The target is a Mor transcription activator domain-containing protein from Spirochaetota; the sequence shown may be just one domain of it. Its binding site is a largely hydrophobic surface of helices and adjoining loops.

Target sequence: MINNFTAPDKVMDIIKIASSVDLTLNQKIQYVSTAYAGEAVYFPQRTVKAIRNAEILQDYYQHKMTAKQIAIKFYMSESTIFEILRKEKYKIEP

Starting 65-residue minibinder: MSKREEIRKLIEEREEELAFRIAQLKELLEENKGDPKELQILIILMIITIDSIIREIKSLKKELN

Predicted complex (target, then binder):
């Protein structure tokens, strides 16, 4: 189980995988999914939405932006932002 | 600005964003706070963002030659 993200060698392994120009996106996702929980996480082929949603999650959790600020940044409603935050949590819960 | 110069400027901007996103991913991994399942999702989504930037840079570099 890779719940210990503070281990330096595991952090650098993930950075190396993420930074790779040679791996496909599916290979990168498979690495993280298998290493973390032994489960494949399915991602739809809507890469543009996935990129946008990743930035929204980062703005909310790491940059501490409010849903209103994020909505303005992305030209979306607050309800859509909350739906994105809720849907991403739903995908990983049993 | 010529088309080649515009492409070089775009590559530079994308490479700066890539470095920023990689640093953010590293910080998230080192902080390791919050619900483990939500953290896993965030890491995967950040990888999607980084991969997209890498692909854009590769495509732009191909346009130069």
């Amino acid at each position: 189980m890779i719940n210990n993200f503070t281990a330096p060698d595991k952090v650098m392994d993930i950075i190396k995988i993420a930074s790779s120009v040679d791996l496909t996106l599916n290979q990168k996702i498979q690495y993280v999914s298998t290493a973390y929980a032994g489960e494949a996480v399915y991602f739809p082929q809507r890469t543009v939405k996935a990129i946008r949603n990743a930035e929204i999650l980062q703005d909310y959790y790491q940059h501490k932006m409010t849903a209103k600020q994020i909505a303005i940044k992305f030209y979306m409603s607050e309800s859509t932002i909350f739906e994105i935050l809720r849907k991403e949590k739903y995908k990983i819960e049993p | 600005m010529s088309k080649r110069e515009e492409i070089r400027k775009l590559i530079e901007e994308r490479e700066e964003e890539l470095a920023f996103r990689i640093a953010q991913l590293k910080e998230l991994l080192e902080e390791n706070k919050g619900d483990p399942k939500e953290l896993q999702i965030l890491i995967i989504l950040m990888i999607i963002t980084i991969d997209s930037i890498i692909r854009e840079i590769k495509s732009l570099k191909k346009e130069l030659n």

The binder's first helix lies against target Val11, Ile14 and Ile15. Its second crosses target Leu25, Ile29, Val32 and Tyr36, with binder Asp51 forming a salt bridge to target Lys28.

Nothing here is measured in a lab: the structures are computed, and every outcome is a prediction of how well the chains fit together. Each mutant alters the working design, the best binder so far.

## Mutant 1: positions 43 and 46

Isoleucine 43 to valine shortens a side chain resting on target Phe5 and Tyr36, while methionine 46 to leucine alters one with no steady contact. Against the working design, predicted binding is equivalent. The binder shifts, Val43 only grazes target Val32 and Tyr36, and Leu46 stays unengaged. The lighter packing seems tolerable, but neither mutation is kept.

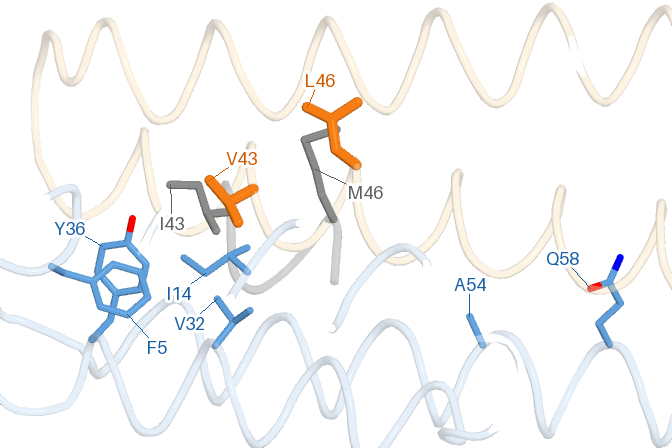
Isoleucine 43 to valine and methionine 46 to leucine near target Phe5, Val32 and Tyr36, with old side chains gray, new ones orange and target residues blue. In every panel, a dashed line is a polar contact in that particular model; the description keeps to bonds found in a majority of the models.

## Mutant 2: positions 29 and 45

Leucine 29 to phenylalanine enlarges a residue touching target Phe5, Val11, Ile14 and Ile15; leucine 45 to lysine charges one without a steady partner. The model expects binding to fall. No reliable pose emerges, so ring crowding and the added charge are both only possible causes.

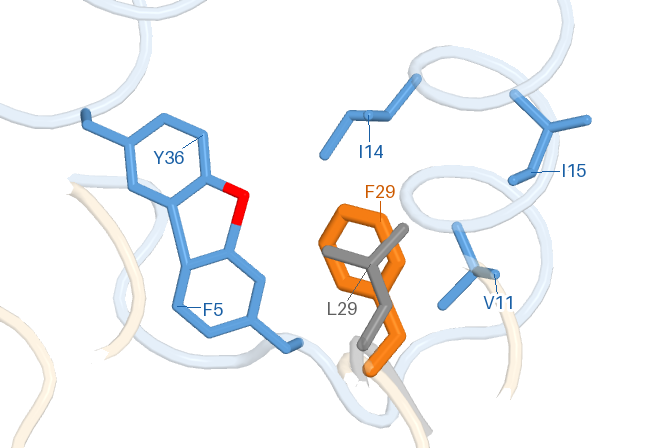
Leucine 29 to phenylalanine, overlaid on the earlier pose, near target Val11, Ile14 and Ile15.

## Mutant 3: position 47

Isoleucine 47 to valine trims a residue lying against target Lys28 and Val32. This raises predicted affinity. Val47 keeps both partners and adds target Ala18 as the binder shifts, suggesting that one less methyl group lets the helix settle more comfortably. Val47 joins the working design.

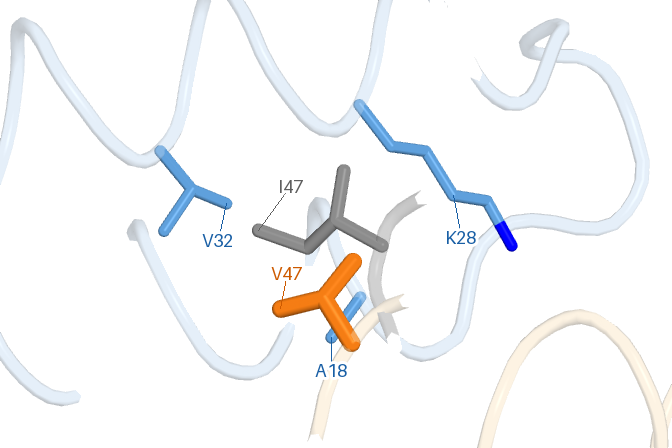
Isoleucine 47 to valine beside target Ala18, Lys28 and Val32.

## Mutant 4: positions 26 and 29

Lysine 26 to isoleucine replaces a residue now grazing target Val11 and Ile15; leucine 29 to methionine replaces one contacting target Val11, Ile14 and Tyr36. Predicted binding is weaker. Ile26 packs more fully, but Met29 trades target Tyr36 for Ile15. Binder Glu30 also leaves target Val11, and binder Asn32 loses its hydrogen bond to target Tyr36. These losses may outweigh the new packing.

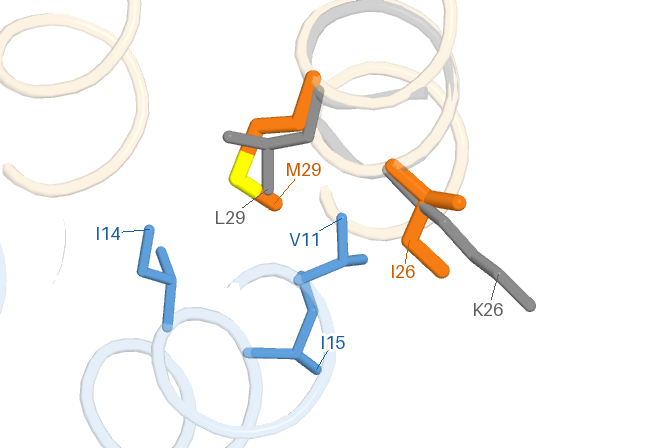
Lysine 26 to isoleucine and leucine 29 to methionine by target Val11, Ile14 and Ile15, with the old binder overlaid on the new pose.

## Mutant 5: position 32

Asparagine 32 to serine shortens a loop residue that touches target Phe5 and hydrogen-bonds to target Tyr36. Binding is expected to fall. Ser32 retains the hydrogen bond but exchanges target Phe5 for Val41, and the shifted binder's Leu45 leaves target Ile51. The hydrogen bond alone is apparently not enough.

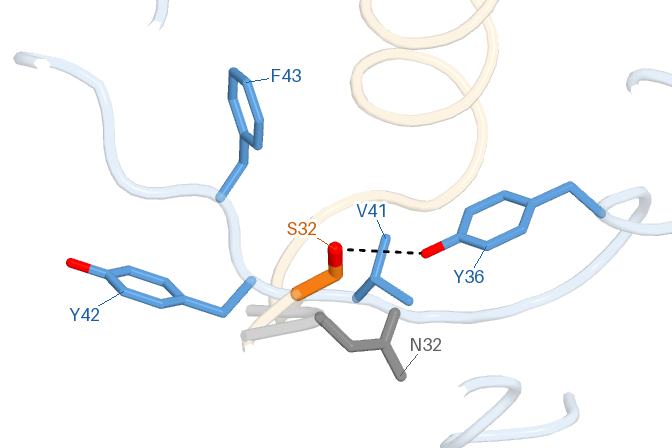
Asparagine 32 to serine near target Tyr36 and Val41, with the old binder overlaid on the new pose.

## Mutant 6: positions 29 and 45

Leucine 29 to phenylalanine, at the contact with target Val11, Ile14 and Tyr36, is paired with leucine 45 to isoleucine, at target Ile51. The pair sharply lowers predicted affinity. The model cannot place the binder with confidence. Both Phe29 mutants behave this way, which casts suspicion on the ring, though both also change position 45.

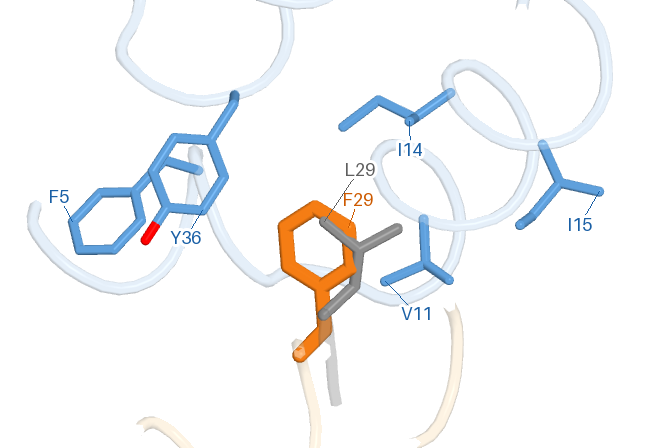
Leucine 29 to phenylalanine, overlaid on the earlier pose, near target Val11, Ile14 and Tyr36.

## Mutant 7: positions 32 and 44

Asparagine 32 to tyrosine changes the partner of target Phe5 and Tyr36; isoleucine 44 to leucine reshapes that of target Ile29 and Phe43. Modelled binding is weaker. In a shifted pose, Leu44 adds target Val32 and Val48, but Tyr32 merely brushes target Asn4. Losing the loop's contacts may cost more than the helix gains.

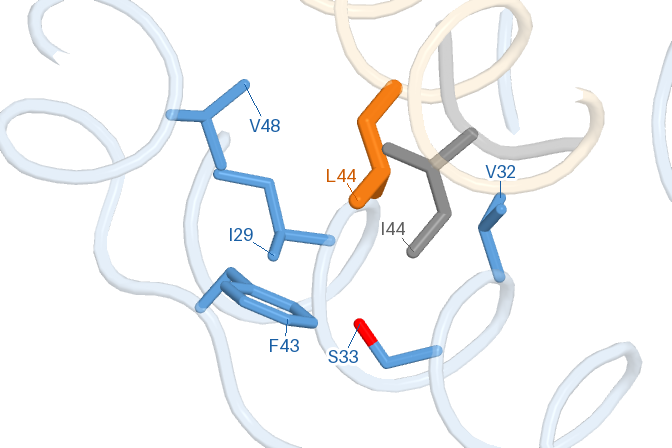
Isoleucine 44 to leucine among target Ile29, Val32, Phe43 and Val48.

## Mutant 8: position 54

Isoleucine 54 to threonine puts a smaller, polar residue where the binder meets target Ser19 and Val21. The model expects binding to drop. The pose moves and Thr54 scarcely reaches either partner, suggesting that this spot needs hydrophobic bulk.

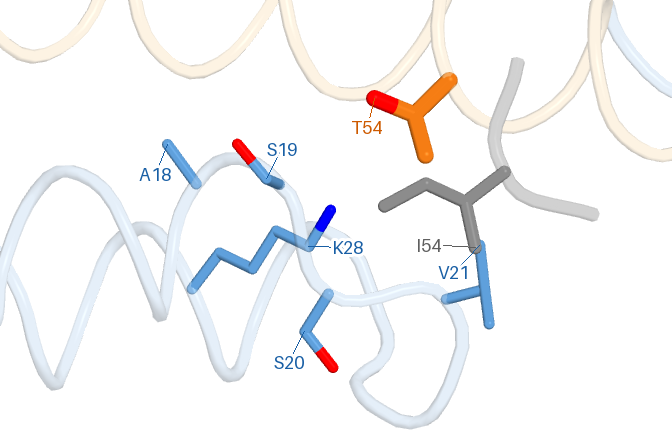
Isoleucine 54 to threonine beside target Ser19 and Val21.

## Mutant 9: positions 51 and 54

Aspartate 51 to leucine removes a charge that sits against target Leu25 and pairs with target Lys28; isoleucine 54 to glutamine alters the contact with target Ser19 and Val21. Predicted affinity falls steeply. No dependable pose remains. Leucine cannot form the salt bridge and glutamine is polar, so either could be responsible.

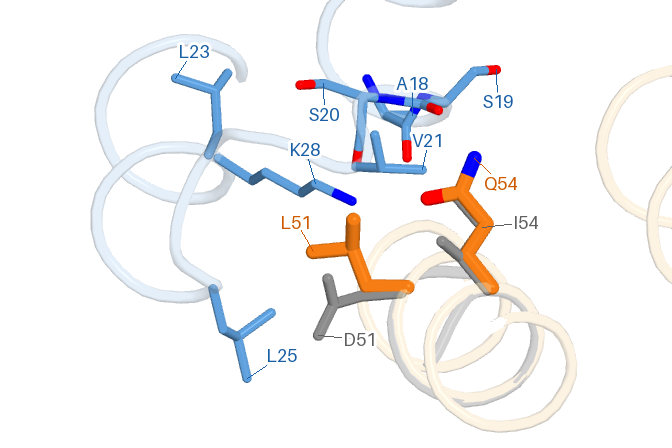
Aspartate 51 to leucine and isoleucine 54 to glutamine, overlaid on the earlier pose, near target Val21, Leu25 and Lys28.

## Mutant 10: position 41

Isoleucine 41 to aspartate places a charge on a residue touching target Ile51. Predicted binding is weaker. Asp41 finds no steady partner, probably because a carboxylate prefers water to a hydrocarbon neighbor. Binder Ile48 picks up target Ile51 in the shifted pose, without making up the difference.

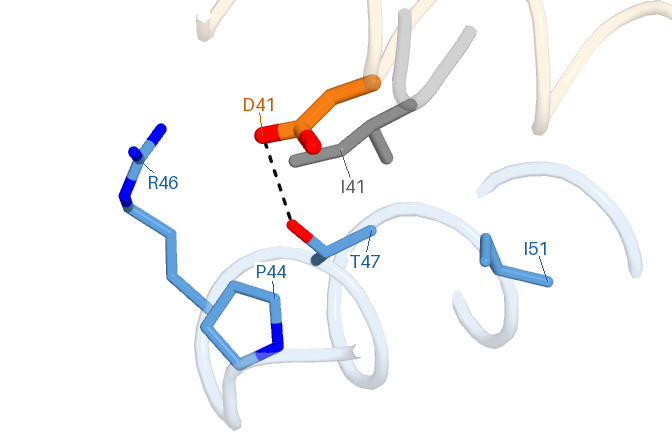
Isoleucine 41 to aspartate near target Thr47 and Ile51.

## Mutant 11: positions 43 and 45

Isoleucine 43 to methionine and leucine 45 to isoleucine reshape the contacts with target Tyr36 and Ile51, respectively. Binding is expected to fall sharply. The binder's placement becomes uncertain. Both residues remain hydrophobic, so shape may matter; Ile45 also appears in mutant 6, but never alone.

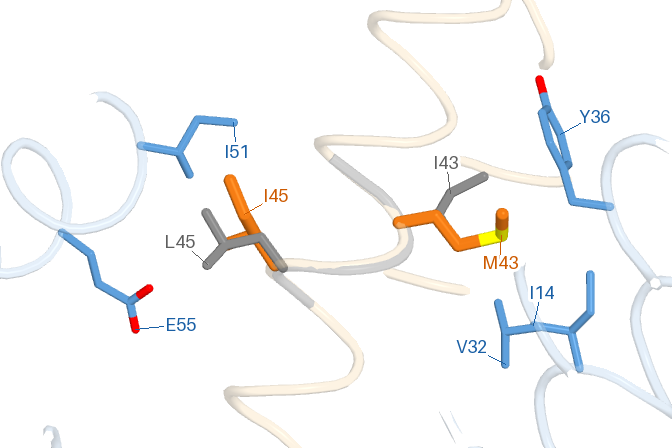
Isoleucine 43 to methionine and leucine 45 to isoleucine, overlaid on the earlier pose, near target Tyr36 and Ile51.

## Mutant 12: positions 39 and 43

Leucine 39 to alanine cuts back a residue skimming target Tyr36, and isoleucine 43 to leucine changes one resting on that ring. Together they greatly lower predicted affinity. Again there is no trustworthy pose. Position 43 may favor branching next to the backbone, which isoleucine and valine share, but Ala39 could also be the cause.

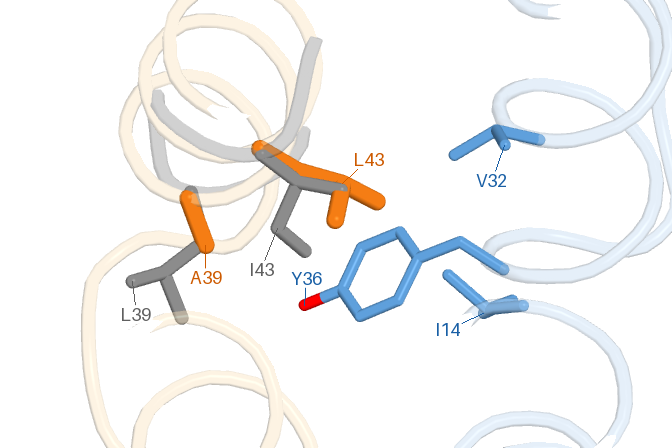
Leucine 39 to alanine and isoleucine 43 to leucine, overlaid on the earlier pose, near target Val32 and Tyr36.

## Mutant 13: positions 44 and 58

Isoleucine 44 to valine trims the contact with target Ile29 and Phe43; lysine 58 to glutamine neutralizes a residue with no steady partner. Predicted binding is stronger. Val44 touches target Ile29 and Val48, Gln58 brushes target Val21, and binder Gln40 gains target Phe43. Valine may make room for its neighbors, though the credit cannot be divided. Both mutations are carried forward.

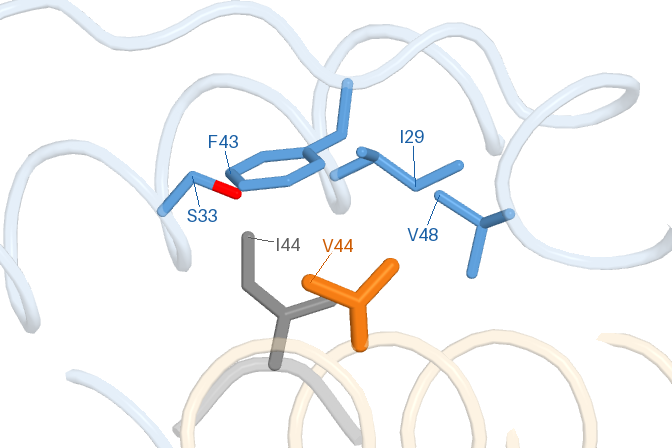
Isoleucine 44 to valine among target Ile29, Phe43 and Val48.

## Mutant 14: positions 33 and 35

Lysine 33 to proline and aspartate 35 to proline change two loop residues without steady target contacts. The model expects a large fall in binding. Pro33 grazes target Ala7 and Pro35 meets target Tyr36, but the binder shifts, losing contacts from Gln40 to target Phe43 and from Leu45 to target Val48 and Arg52. Proline's restricted backbone may misalign the helices.

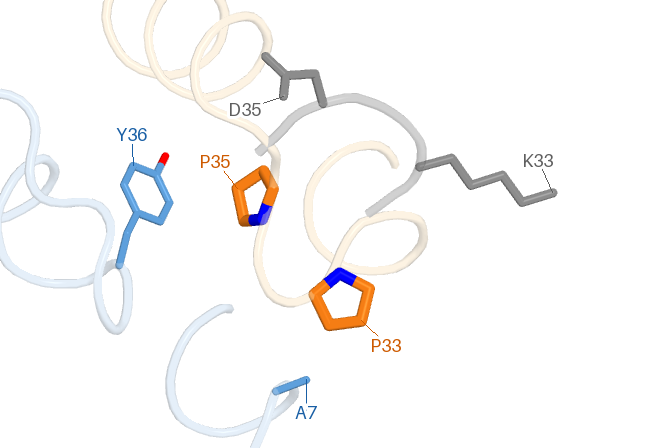
Lysine 33 to proline and aspartate 35 to proline near target Ala7 and Tyr36, with the old binder overlaid on the new pose.

## Mutant 15: positions 40 and 56

Glutamine 40 to leucine changes a residue against target Tyr36 and Phe43; glutamate 56 to histidine changes one lacking a steady contact. The pair raises predicted affinity. Leu40 keeps both rings and adds target Ser33 and Val41, His56 lies against target Tyr75, and binder Arg14 gains a hydrogen bond to the backbone of target Ile72. A hydrocarbon among aromatic rings and a ring against tyrosine could each help. Both enter the working design.

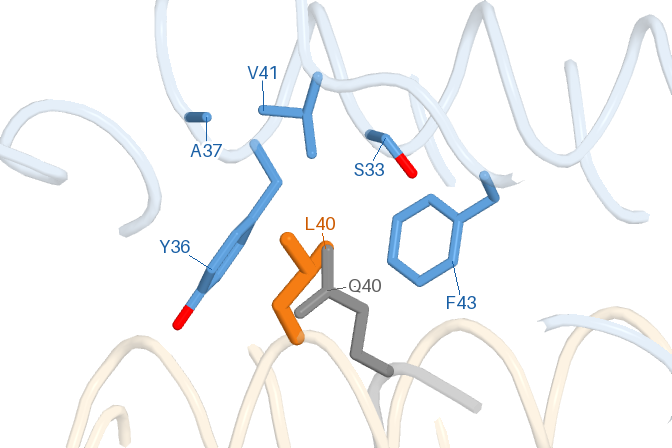
Glutamine 40 to leucine among target Ser33, Tyr36, Val41 and Phe43.

## Mutant 16: positions 33 and 36

Lysine 33 to proline alters an unengaged loop residue, while proline 36 to aspartate alters one lightly touching target Tyr36. Predicted binding is much weaker. Their own contacts stay the same, yet binder Arg14 loses its hydrogen bond, Leu45 leaves target Glu55, and Ile48 leaves target Val48. The effect probably travels through the backbone.

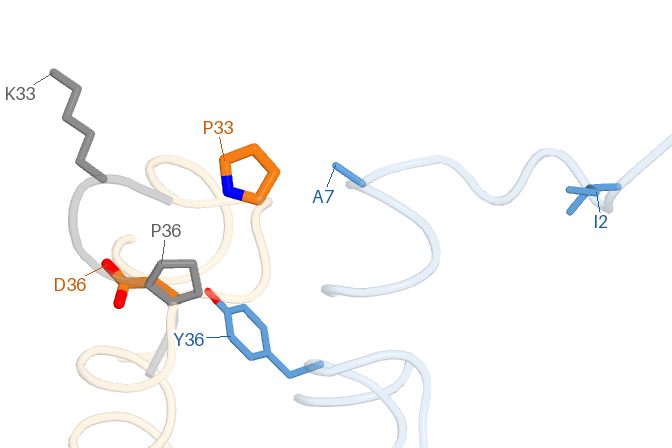
Lysine 33 to proline and proline 36 to aspartate near target Ala7 and Tyr36.

## Mutant 17: position 35

Aspartate 35 to proline now comes alone, at a loop position with no steady partner. Binding is expected to fall. Pro35 makes no steady contact either, but the same distant contacts disappear as in mutant 16, while binder Ile48 gains target Ile29. Loop geometry again seems to matter.

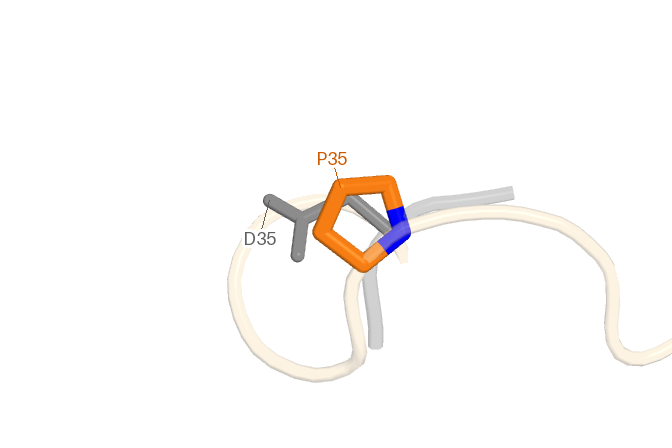
Aspartate 35 to proline, with the old binder overlaid on the new pose and no target residue close enough to draw.

## Mutant 18: positions 33 and 44

Lysine 33 to proline, at the unengaged loop position, accompanies valine 44 to isoleucine, which now contacts target Ile29 and Phe43. The pair strongly lowers predicted affinity. Ile44 keeps both partners, Pro33 has no steady one, and binder Leu39 gains target Tyr36, so the contacts do not explain the loss. Pro33 is the likelier suspect, since every mutant carrying it suffers a large predicted drop.

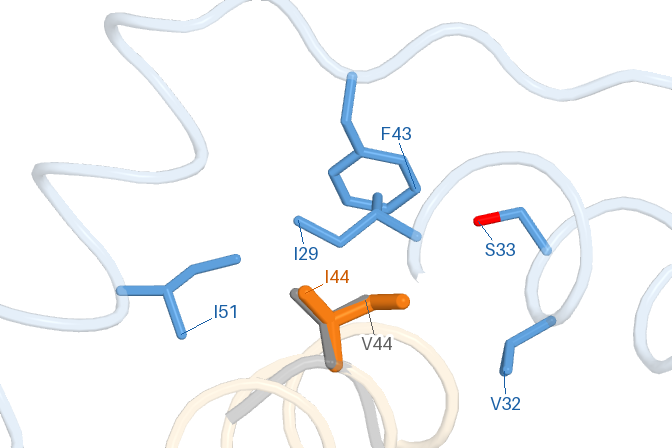
Valine 44 to isoleucine near target Ile29, Val32 and Phe43.

## The final design

Mutant 15 is the best overall, carrying Leu40, Val44, Val47, His56 and Gln58. Its modelled interface is confident, and its predicted binding is far stronger than that of the starting design.

Final sequence: MSKREEIRKLIEEREEELAFRIAQLKELLEENKGDPKELLILIVLMVITIDSIIRHIQSLKKELN

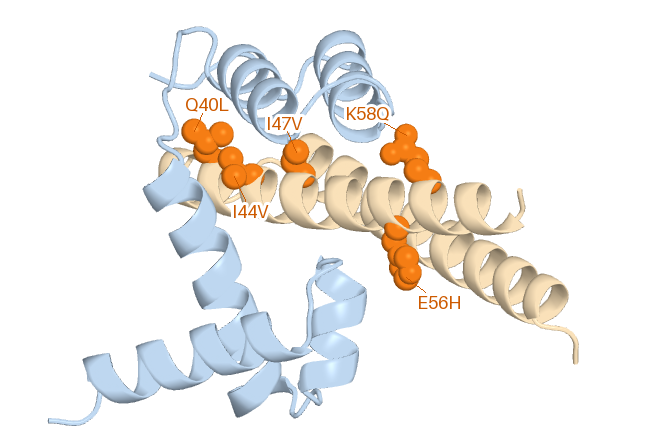
The final complex, with the target pale blue, the binder pale orange and side chains that differ from the start as orange spheres.

## What this target wants

The predictions favor closely fitted hydrophobic residues along the binder's second helix: a small valine at 47 against target Lys28 and Val32, isoleucine at 41 against target Ile51, and isoleucine at 54 against target Ser19 and Val21. With evidence only from paired mutations, they also favor Leu40 and Val44 around target Phe43, isoleucine or valine at 43 by target Tyr36, Leu45 at target Ile51, and Leu29 against target Val11 and Ile14.

The favored polar residues are binder Asn32 beside target Phe5 and, less certainly, Asp51 paired with target Lys28 and His56 against target Tyr75. The predictions argue against a negative charge at binder position 41, polar residues at 54 and proline at 35, and probably against phenylalanine at 29, isoleucine at 45 and proline at 33, even though positions 33 and 35 make no steady contact with the target.